User: The target is the repressor LexA from the Bacteroidota/Chlorobiota group.

Target sequence: MRPPLSPRQRQLLAFIERYIQERGFPPSYEEMRTALKVSSLNGIAEMIAALERKGYIRRQPGKSRAINLQQATTAPPDPLPPSRTCETLPILGAGTAENPLVALLRPRGLISVDSEFFALTGQAWVAALVPDDTMAQEGIRQGDVAIIEQNNQPNNGALVYGFAGEQPFLRRYVESGASFELQSSRRGIAPLRNDGKTPLAIIGIVRGILRRL

Starting minibinder: SFKSFEELLDELEEILLEFLRELKKGKNPGSMFKFFIRIYKFFMKHFNLEELSEEHKEMYEKIAELVEEFIEKVKKGNFDEEDLRKLIEKYRRQ

Structure prediction before any mutation:
């Protein structure tokens, strides 16, 4: 982890970041001085030197507007460590609301996905085939692969995967008083109600969709 | 380091025992989900699905059968800790 910034140094870094984002090139020393209300360019130069020493920016000597933002490093690089950008997930097999674990224990296959793209953070993640077109109005089609974060306490409005009796579902979780229902995006398809008539088991929240054409 | 089948069964038995004890405390929908997560993590910790040797495939299958049988018997009711010990021993002898 880089040495922490003082409040003023953080203020300067934030200004530089925003300026580059908005303008496409770094600010001049005078623009930095004016924005931070510093009385002299010497004050800005000292703060810039501190940002560079702490590894937040890099400069090219002798060039106007030659500041580049640096990403955080905690040490000099060793030889490149193995980059791990992929995680292999089981694709859930057949399961039921009363025994959803069998879907995990008997996966229908494996899929490797970019762990940084999907923000897979060491939580329990799985994949599943989208079972039908009930969410087609939201662009989710039967045969798509859903990337699922296992969680049985979804927020209102979450897209969830699970089992209703012996059938899988992928639908929108909608709270209703002390209960919930699982809504299709399509008109004319009745919601699946949590009313005790059909066993329901929620496996998790759908965080991504992959489609092979 | 790889664990032996015996070591895997010992770890699994602890997970299953904890689940049975939670069931005895009454209805708890959250404990079923927590149990599924623990079983999932158990399998992912001990098995690399991309690189399963024939020996590890056999171990995987036996443990999966055990867990499936456990769930079936718990659903039928009247399944206690002695029954679990007998079930584990059945698979240990294979």
């Amino acid at each position: 982890m880089r040495p922490p910034l003082s409040p003023r140094q953080r203020q300067l870094l934030a200004f530089i970041e925003r300026y580059i984002q908005e303008r496409g090139f770094p600010p001049s020393y005078e623009e930095m001085r004016t924005a931070l209300k510093v009385s002299s360019l010497n004050g800005i130069a000292e703060m810039i030197a501190a940002l560079e020493r702490k590894g937040y920016i890099r400069r090219q000597p002798g060039k106007s507007r030659a500041i580049n933002l640096q990403q955080a490093t905690t040490a000099p690089p060793d030889p490149l460590p193995p980059s791990r950008t992929c995680e292999t997930l089981p694709i859930l097999g057949a399961g039921t609301a009363e025994n959803p674990l069998v879907a995990l224990l008997r996966p229908r296959g494996l899929i490797s996905v970019d762990s940084e793209f999907f923000a897979l953070t060491g939580q329990a993640w799985v994949a599943a085939l989208v079972p039908d077109d009930t969410m087609a109005q939201e662009g989710i089609r039967q045969g798509d692969v859903a990337i699922i974060e296992q969680n049985n306490q979804p927020n209102n409005g979450a897209l969830v995967y699970g089992f209703a009796g012996e059938q899988p579902f992928l639908r929108r979780y909608v709270e209703s008083g002390a209960s919930f229902e699982l809504q299709s995006s399509r008109r004319g398809i009745a919601p699946l109600r949590n009313d005790g008539k059909t066993p329901l088991a929620i496996i998790g929240i759908v965080r991504g969709i992959l489609r092979r054409l | 380091s790889f664990k032996s089948f015996e070591e895997l069964l010992d770890e699994l038995e602890e997970i299953l025992l904890e689940f049975l004890r939670e069931l005895k405390k009454g209805k708890n929908p959250g404990s079923m989900f927590k149990f599924f997560i623990r079983i999932y993590k158990f399998f992912m910790k001990h098995f690399n699905l991309e690189e399963l040797s024939e020996e590890h495939k056999e171990m995987y299958e036996k443990i999966a059968e055990l867990v499936e049988e456990f769930i079936e018997k718990v659903k039928k009711g009247n399944f206690d800790e002695e029954d679990l010990r007998k079930l584990i021993e059945k698979y240990r002898r294979q």

All structures and outcomes here are computed predictions, not measurements.

The first step changes the binder's valine 67 to alanine. In helix 3, the valine rests against the target's Leu105. What happens?

Reply: Predicted affinity is about the same, so the starting design remains the current lead. Ala67 only grazes the target's Leu101 and Leu105, while the binder's Phe33, Glu72 and Lys75 pick up contacts elsewhere. The valine's packing seems dispensable, or those gains may offset its loss.

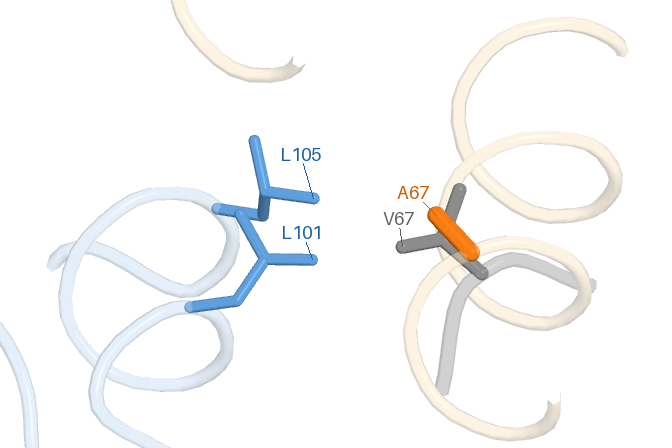
Valine 67 to alanine near Leu101 and Leu105, with the old side chain gray, the new one orange and target residues blue. The close-ups each come from a single predicted structure, whose polar contacts are dashed; the description keeps to bonds found in a majority of the models.

User: What about isoleucine 39 to phenylalanine? This binder residue sits in helix 2, against the target's Leu101.

Reply: The score hardly moves, and the change is not kept. Phe39 reaches the target's Leu104 and Leu105 as well as Leu101. A ring suits these nonpolar neighbors, but the wider contact brings no clear predicted gain.

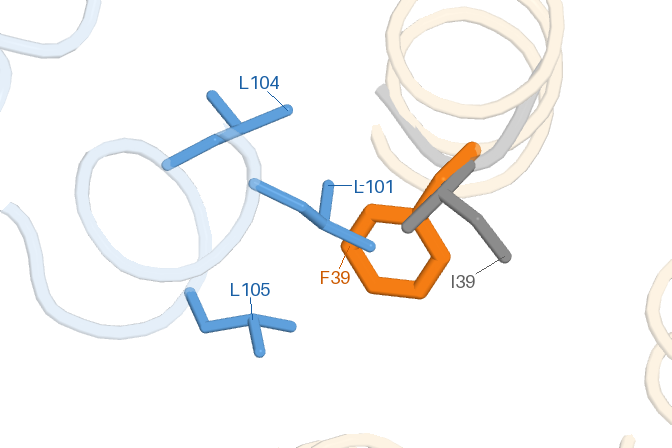
Isoleucine 39 to phenylalanine by the target's Leu101, Leu104 and Leu105, with the old binder overlaid on the new pose.

User: The binder's Ala64, in helix 3, lightly brushes the target's Leu105 and Arg106. How does alanine 64 to glutamate fare?

Reply: It is predicted to destabilize the complex greatly and is discarded. The variant has no reliable placement on the target, so its contacts cannot be read. Glutamate might seem a natural partner for Arg106, but a long, charged side chain may simply not fit so close to Leu105.

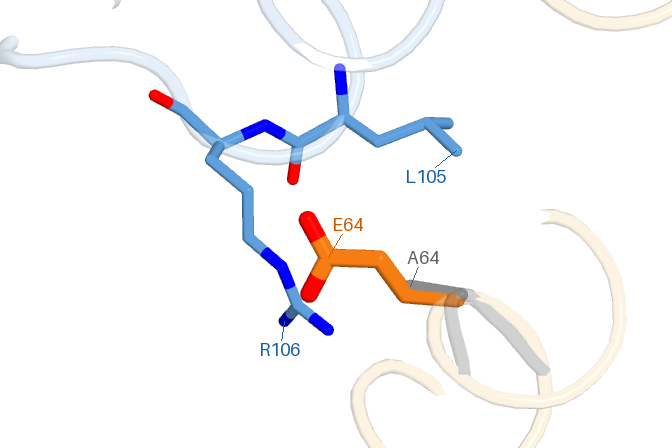
Alanine 64 to glutamate near the target's Leu105 and Arg106, with the variant overlaid on the earlier design's pose.

User: Next is methionine 44 to lysine, in the binder's helix 2. The methionine has no consistent contact with the target.

Reply: Predicted affinity rises, and this variant becomes the current lead. Lys44 forms a salt bridge with the target's Glu87. The likely benefit is that a long, positive side chain pairs with an acidic group that methionine leaves unused.

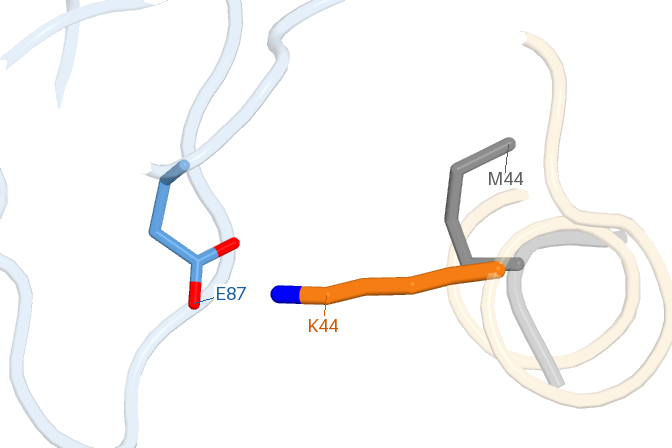
Methionine 44 to lysine beside the target's Glu87.

User: With Lys44 in place, the binder's loop residue Glu50 hydrogen-bonds to the target's Thr88 and Ser112 and leans on Thr88. What does glutamate 50 to aspartate do?

Reply: The two perform alike in silico, so glutamate stays. The shorter Asp50 keeps both kinds of contact with Thr88 but loses the bond to Ser112, which apparently contributes little.

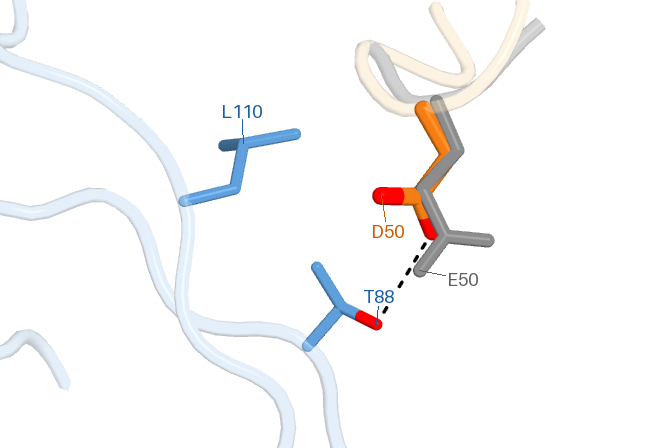
Glutamate 50 to aspartate near the target's Thr88 and Leu110, with the old binder overlaid on the new pose.

User: In helix 2, the binder's Phe33 lies against the target's Gln150, Asn151 and Asn152. And if we change phenylalanine 33 to leucine?

Reply: That is predicted to weaken binding, and the current lead stands. Leu33 still meets both asparagines but loses Gln150, although the binder's Tyr40 gains contact with the target's Pro90. Polar side chains also offer surface for packing, and a broad ring probably covers this stretch better than leucine.

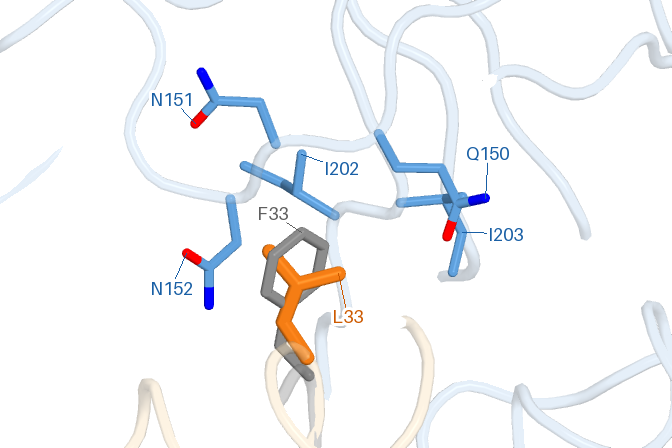
Phenylalanine 33 to leucine among the target's Gln150, Asn151, Asn152, Ile202 and Ile203.

User: The binder's Tyr40, also in helix 2, contacts the target's Leu104, Ala124, Trp125 and Val126 and hydrogen-bonds to the Trp125 backbone. How does tyrosine 40 to tryptophan compare?

Reply: It underperforms badly in silico and is dropped. Trp40 touches the target's Pro90 and Leu104, but loses the backbone bond and the packing along Ala124 to Val126. New contacts from the binder's Ile37 and Ile71 do not make up for it. The site seems to need tyrosine's shape and hydroxyl, which a larger ring cannot reproduce.

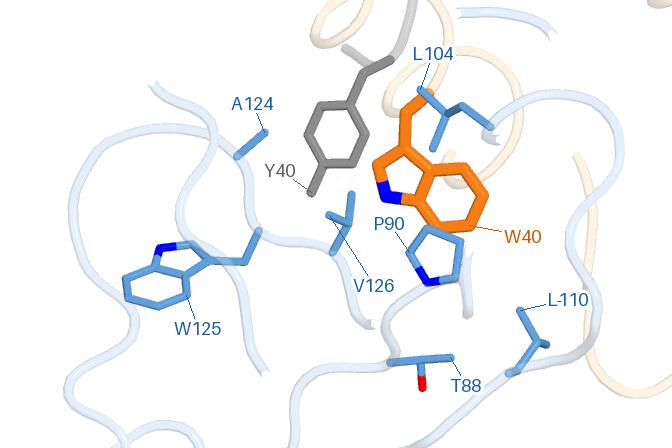
Tyrosine 40 to tryptophan amid the target's Thr88, Pro90, Leu104, Leu110, Ala124, Trp125 and Val126.

User: What about isoleucine 71 to methionine, in the binder's helix 3? The isoleucine only skims the target's Asn99 and Leu101.

Reply: This variant is superior by the score and becomes the current lead, carrying both Lys44 and Met71. The methionine touches the same residues just as lightly, so its own contacts do not explain the gain. The binder's Ile39 now also meets the target's Leu104, hinting that a flexible, unbranched side chain lets nearby packing settle.

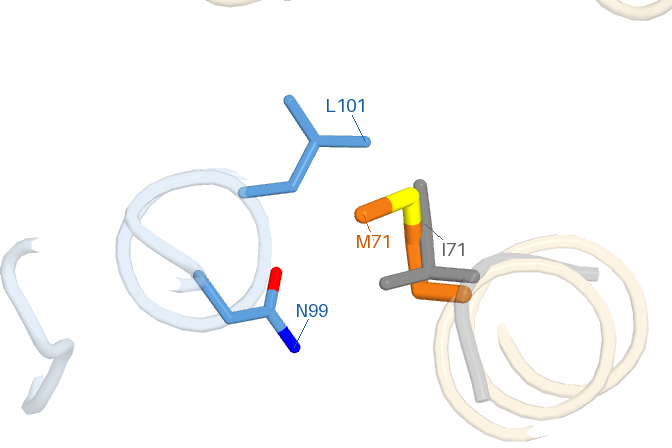
Isoleucine 71 to methionine near the target's Asn99 and Leu101.

User: The binder's Phe36, in helix 2, nestles among the target's Pro100, Leu101, Leu104, Gln150 and Ile203. What follows from phenylalanine 36 to glutamate?

Reply: Predicted affinity falls, so phenylalanine stays. Glu36 retains only Leu101. The binder's Met32, Phe35 and Ile39 lose contacts too, though its Tyr40 gains the target's Pro90. Replacing a ring with a charge in this largely nonpolar patch probably loosens the surrounding packing.

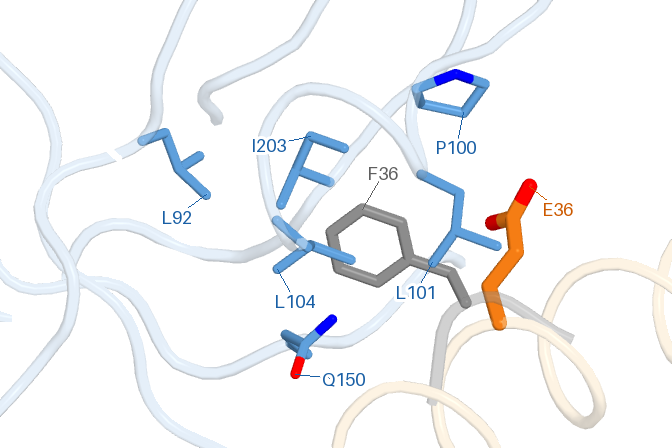
Phenylalanine 36 to glutamate among the target's Leu92, Pro100, Leu101, Leu104, Gln150 and Ile203.

User: Now glutamate 72 to aspartate, in the binder's helix 3. The glutamate makes no lasting contact with the target.

Reply: Predicted binding is essentially unchanged, and the current lead holds. Asp72 finds no steady partner either. Shortening a side chain while keeping its charge plausibly matters little away from the contact surface.

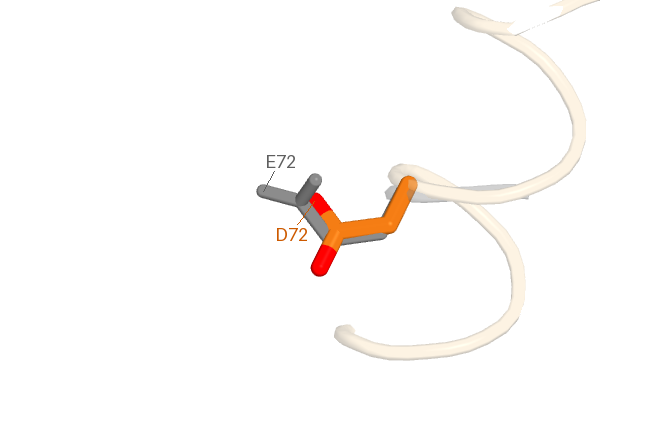
Glutamate 72 to aspartate, with no target residue close enough to draw.

User: The binder's Glu65, in helix 3, just brushes the target's Arg106. How does glutamate 65 to asparagine do?

Reply: It is level with the current lead by the score and is not adopted. Asn65 hydrogen-bonds to Arg106, but a bond at the edge of the interface likely competes with water and adds little.

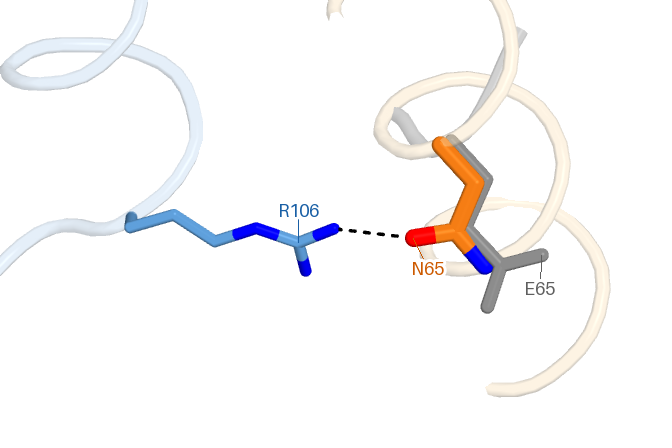
Glutamate 65 to asparagine beside the target's Arg106.

User: Along the same helix, the binder's Glu68 presses on the target's Leu105 and forms a salt bridge with Arg106. What about glutamate 68 to glutamine?

Reply: The change is predicted to destabilize the complex and is set aside. Gln68 hydrogen-bonds to Arg106, but the charge pairing and the Leu105 contact disappear. Elsewhere, the binder's Ile39 loses the target's Leu104, while its Lys75 pairs with the target's Glu98. Since glutamine is nearly the same size as glutamate, the negative charge is probably what counts here.

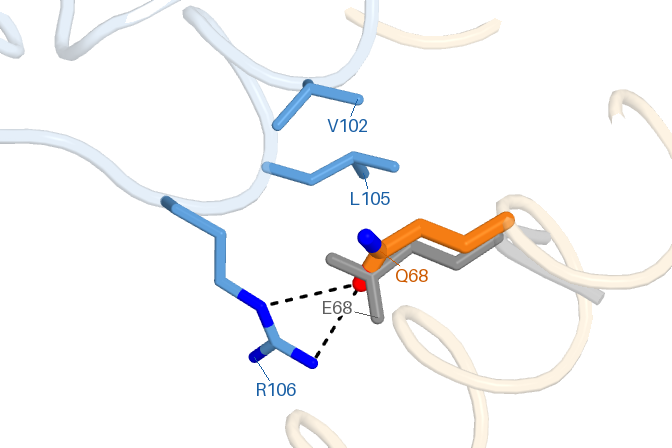
Glutamate 68 to glutamine near the target's Val102, Leu105 and Arg106.

User: In helix 2, the binder's Phe35 sits against the target's Leu101. What happens with phenylalanine 35 to alanine?

Reply: Predicted affinity falls sharply, and the current lead is unchanged. Ala35 scarcely reaches Leu101, probably leaving that nonpolar side chain less well covered. The ring may also support the binder's own fold, though the interface contacts cannot show that.

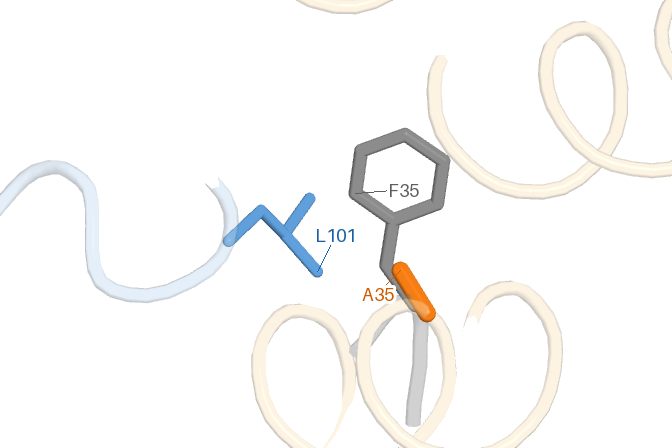
Phenylalanine 35 to alanine beside the target's Leu101.

User: And isoleucine 37 to leucine? In helix 2, this binder residue rests on the target's Gln150.

Reply: There is no clear difference in silico, so isoleucine stays. Leu37 makes only glancing contact with the target's Ala124 and Gln150. The two side chains match in size and nonpolar character, and the exact branching seems unimportant.

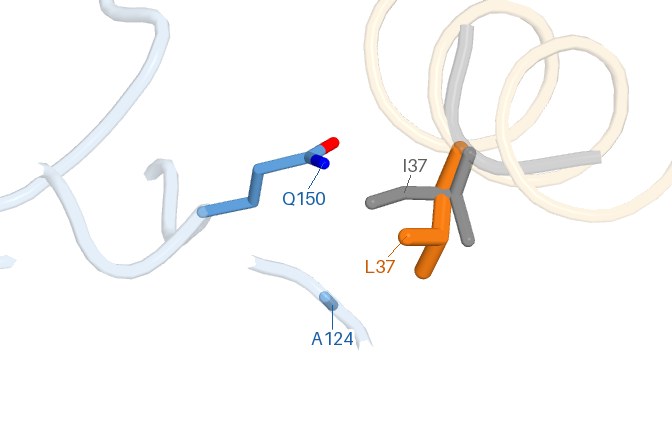
Isoleucine 37 to leucine near the target's Ala124 and Gln150.

User: Back at the binder's Glu65, with its faint contact to the target's Arg106, what does glutamate 65 to arginine do?

Reply: Predicted affinity holds steady, and the change is not carried forward. Arg65 also only grazes Arg106. Negative, neutral and positive side chains all fare alike here, suggesting that this position is too peripheral for charge to matter much.

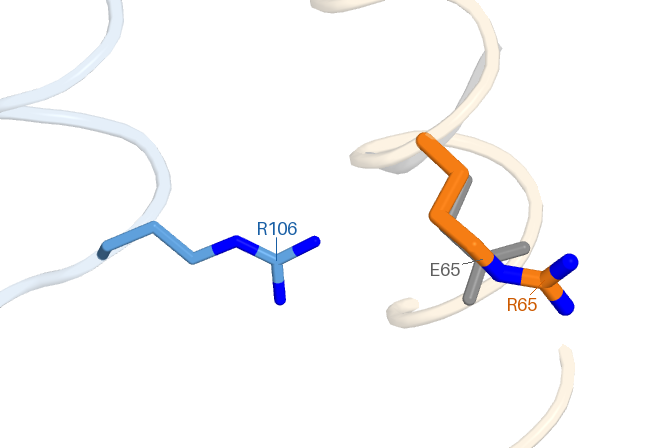
Glutamate 65 to arginine beside the target's Arg106.

User: Consider tyrosine 40 to isoleucine. The binder's tyrosine lies against the target's Leu104 and Ala124 to Val126, with its hydrogen bond to the Trp125 backbone.

Reply: This is predicted to weaken binding greatly, so tyrosine stays. Ile40 reaches only Leu104. The binder's Met32 and Ile39 also lose contacts, and new polar links from its Glu50 and Lys75 do not compensate. Both a larger and a smaller replacement lose the backbone bond and the packing around it, so tyrosine's fit looks specific, though the two effects cannot be separated.

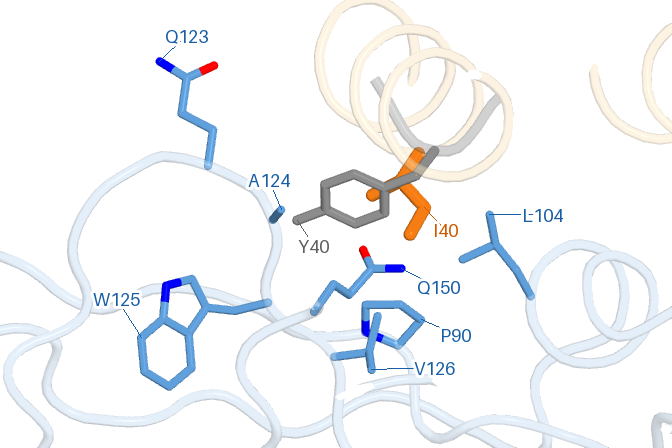
Tyrosine 40 to isoleucine amid the target's Pro90, Leu104, Gln123, Ala124, Trp125, Val126 and Gln150.

User: In the current lead, the binder's Glu50 touches and hydrogen-bonds to the target's Thr88. How does glutamate 50 to alanine fare?

Reply: The score is much the same, and glutamate is retained. Ala50 still rests on Thr88, without the hydrogen bond. Together with the aspartate result, this suggests that the loop position needs neither length nor charge.

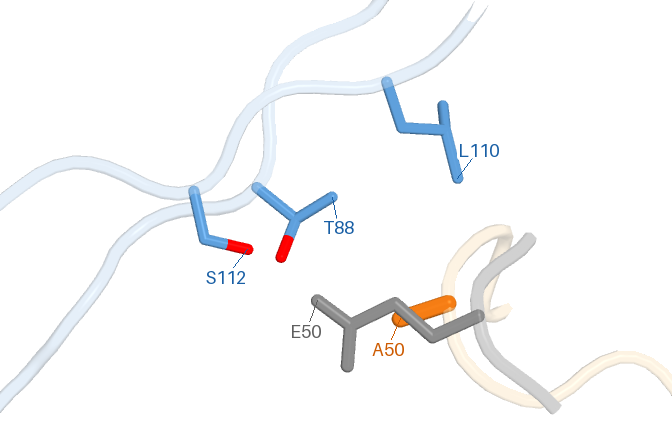
Glutamate 50 to alanine near the target's Thr88, Leu110 and Ser112.

User: What about phenylalanine 33 to threonine, where the binder's ring covers the target's Gln150, Asn151 and Asn152?

Reply: It is far inferior by the score and is not kept. Thr33 hydrogen-bonds to the backbone of the target's Ile202, but of the original contacts it keeps only Asn152. The binder's Met71 gains packing with the target's Leu101, while its Ile39 loses Leu104. From phenylalanine through leucine to threonine, coverage shrinks and the prediction worsens, so surface contact appears to outweigh the new bond.

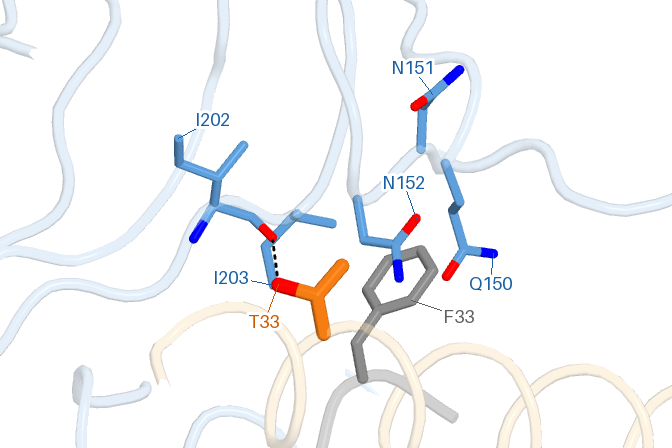
Phenylalanine 33 to threonine among the target's Gln150, Asn151, Asn152, Ile202 and Ile203.

User: Which design comes out best overall?

Reply: It is the one combining methionine 44 to lysine with isoleucine 71 to methionine. It far outperforms the starting design in silico, and its interface is predicted with confidence.

Final sequence: SFKSFEELLDELEEILLEFLRELKKGKNPGSMFKFFIRIYKFFKKHFNLEELSEEHKEMYEKIAELVEEFMEKVKKGNFDEEDLRKLIEKYRRQ

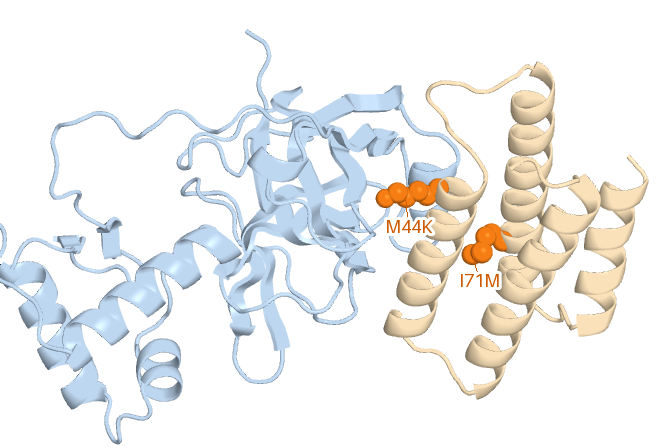
The final complex, with the target pale blue, the binder pale orange and the side chains that differ from the start as orange spheres.

User: What does this target want from a binder?

Reply: The predictions favor aromatic side chains along the binder's helix 2. Phe33 covers the target's Gln150 to Asn152, Phe35 meets its Leu101, and Phe36 fills the patch around its Pro100, Leu101, Leu104 and Ile203. Binder position 40 favors tyrosine, which combines packing with a hydrogen bond to the target's Trp125 backbone.

Around that core, they favor a positive side chain at binder position 44, facing the target's Glu87, and a negative one at 68, facing its Arg106. Methionine is preferred to isoleucine at binder position 71, for uncertain reasons, while positions 37, 39, 50, 65, 67 and 72 tolerate the replacements tried.

The predictions argue against shrinking the rings at binder positions 33 and 35, replacing Tyr40, neutralizing Glu68, or putting glutamate at 36 or in place of the small Ala64. They give little reason to trade established packing or a salt bridge for a new hydrogen bond.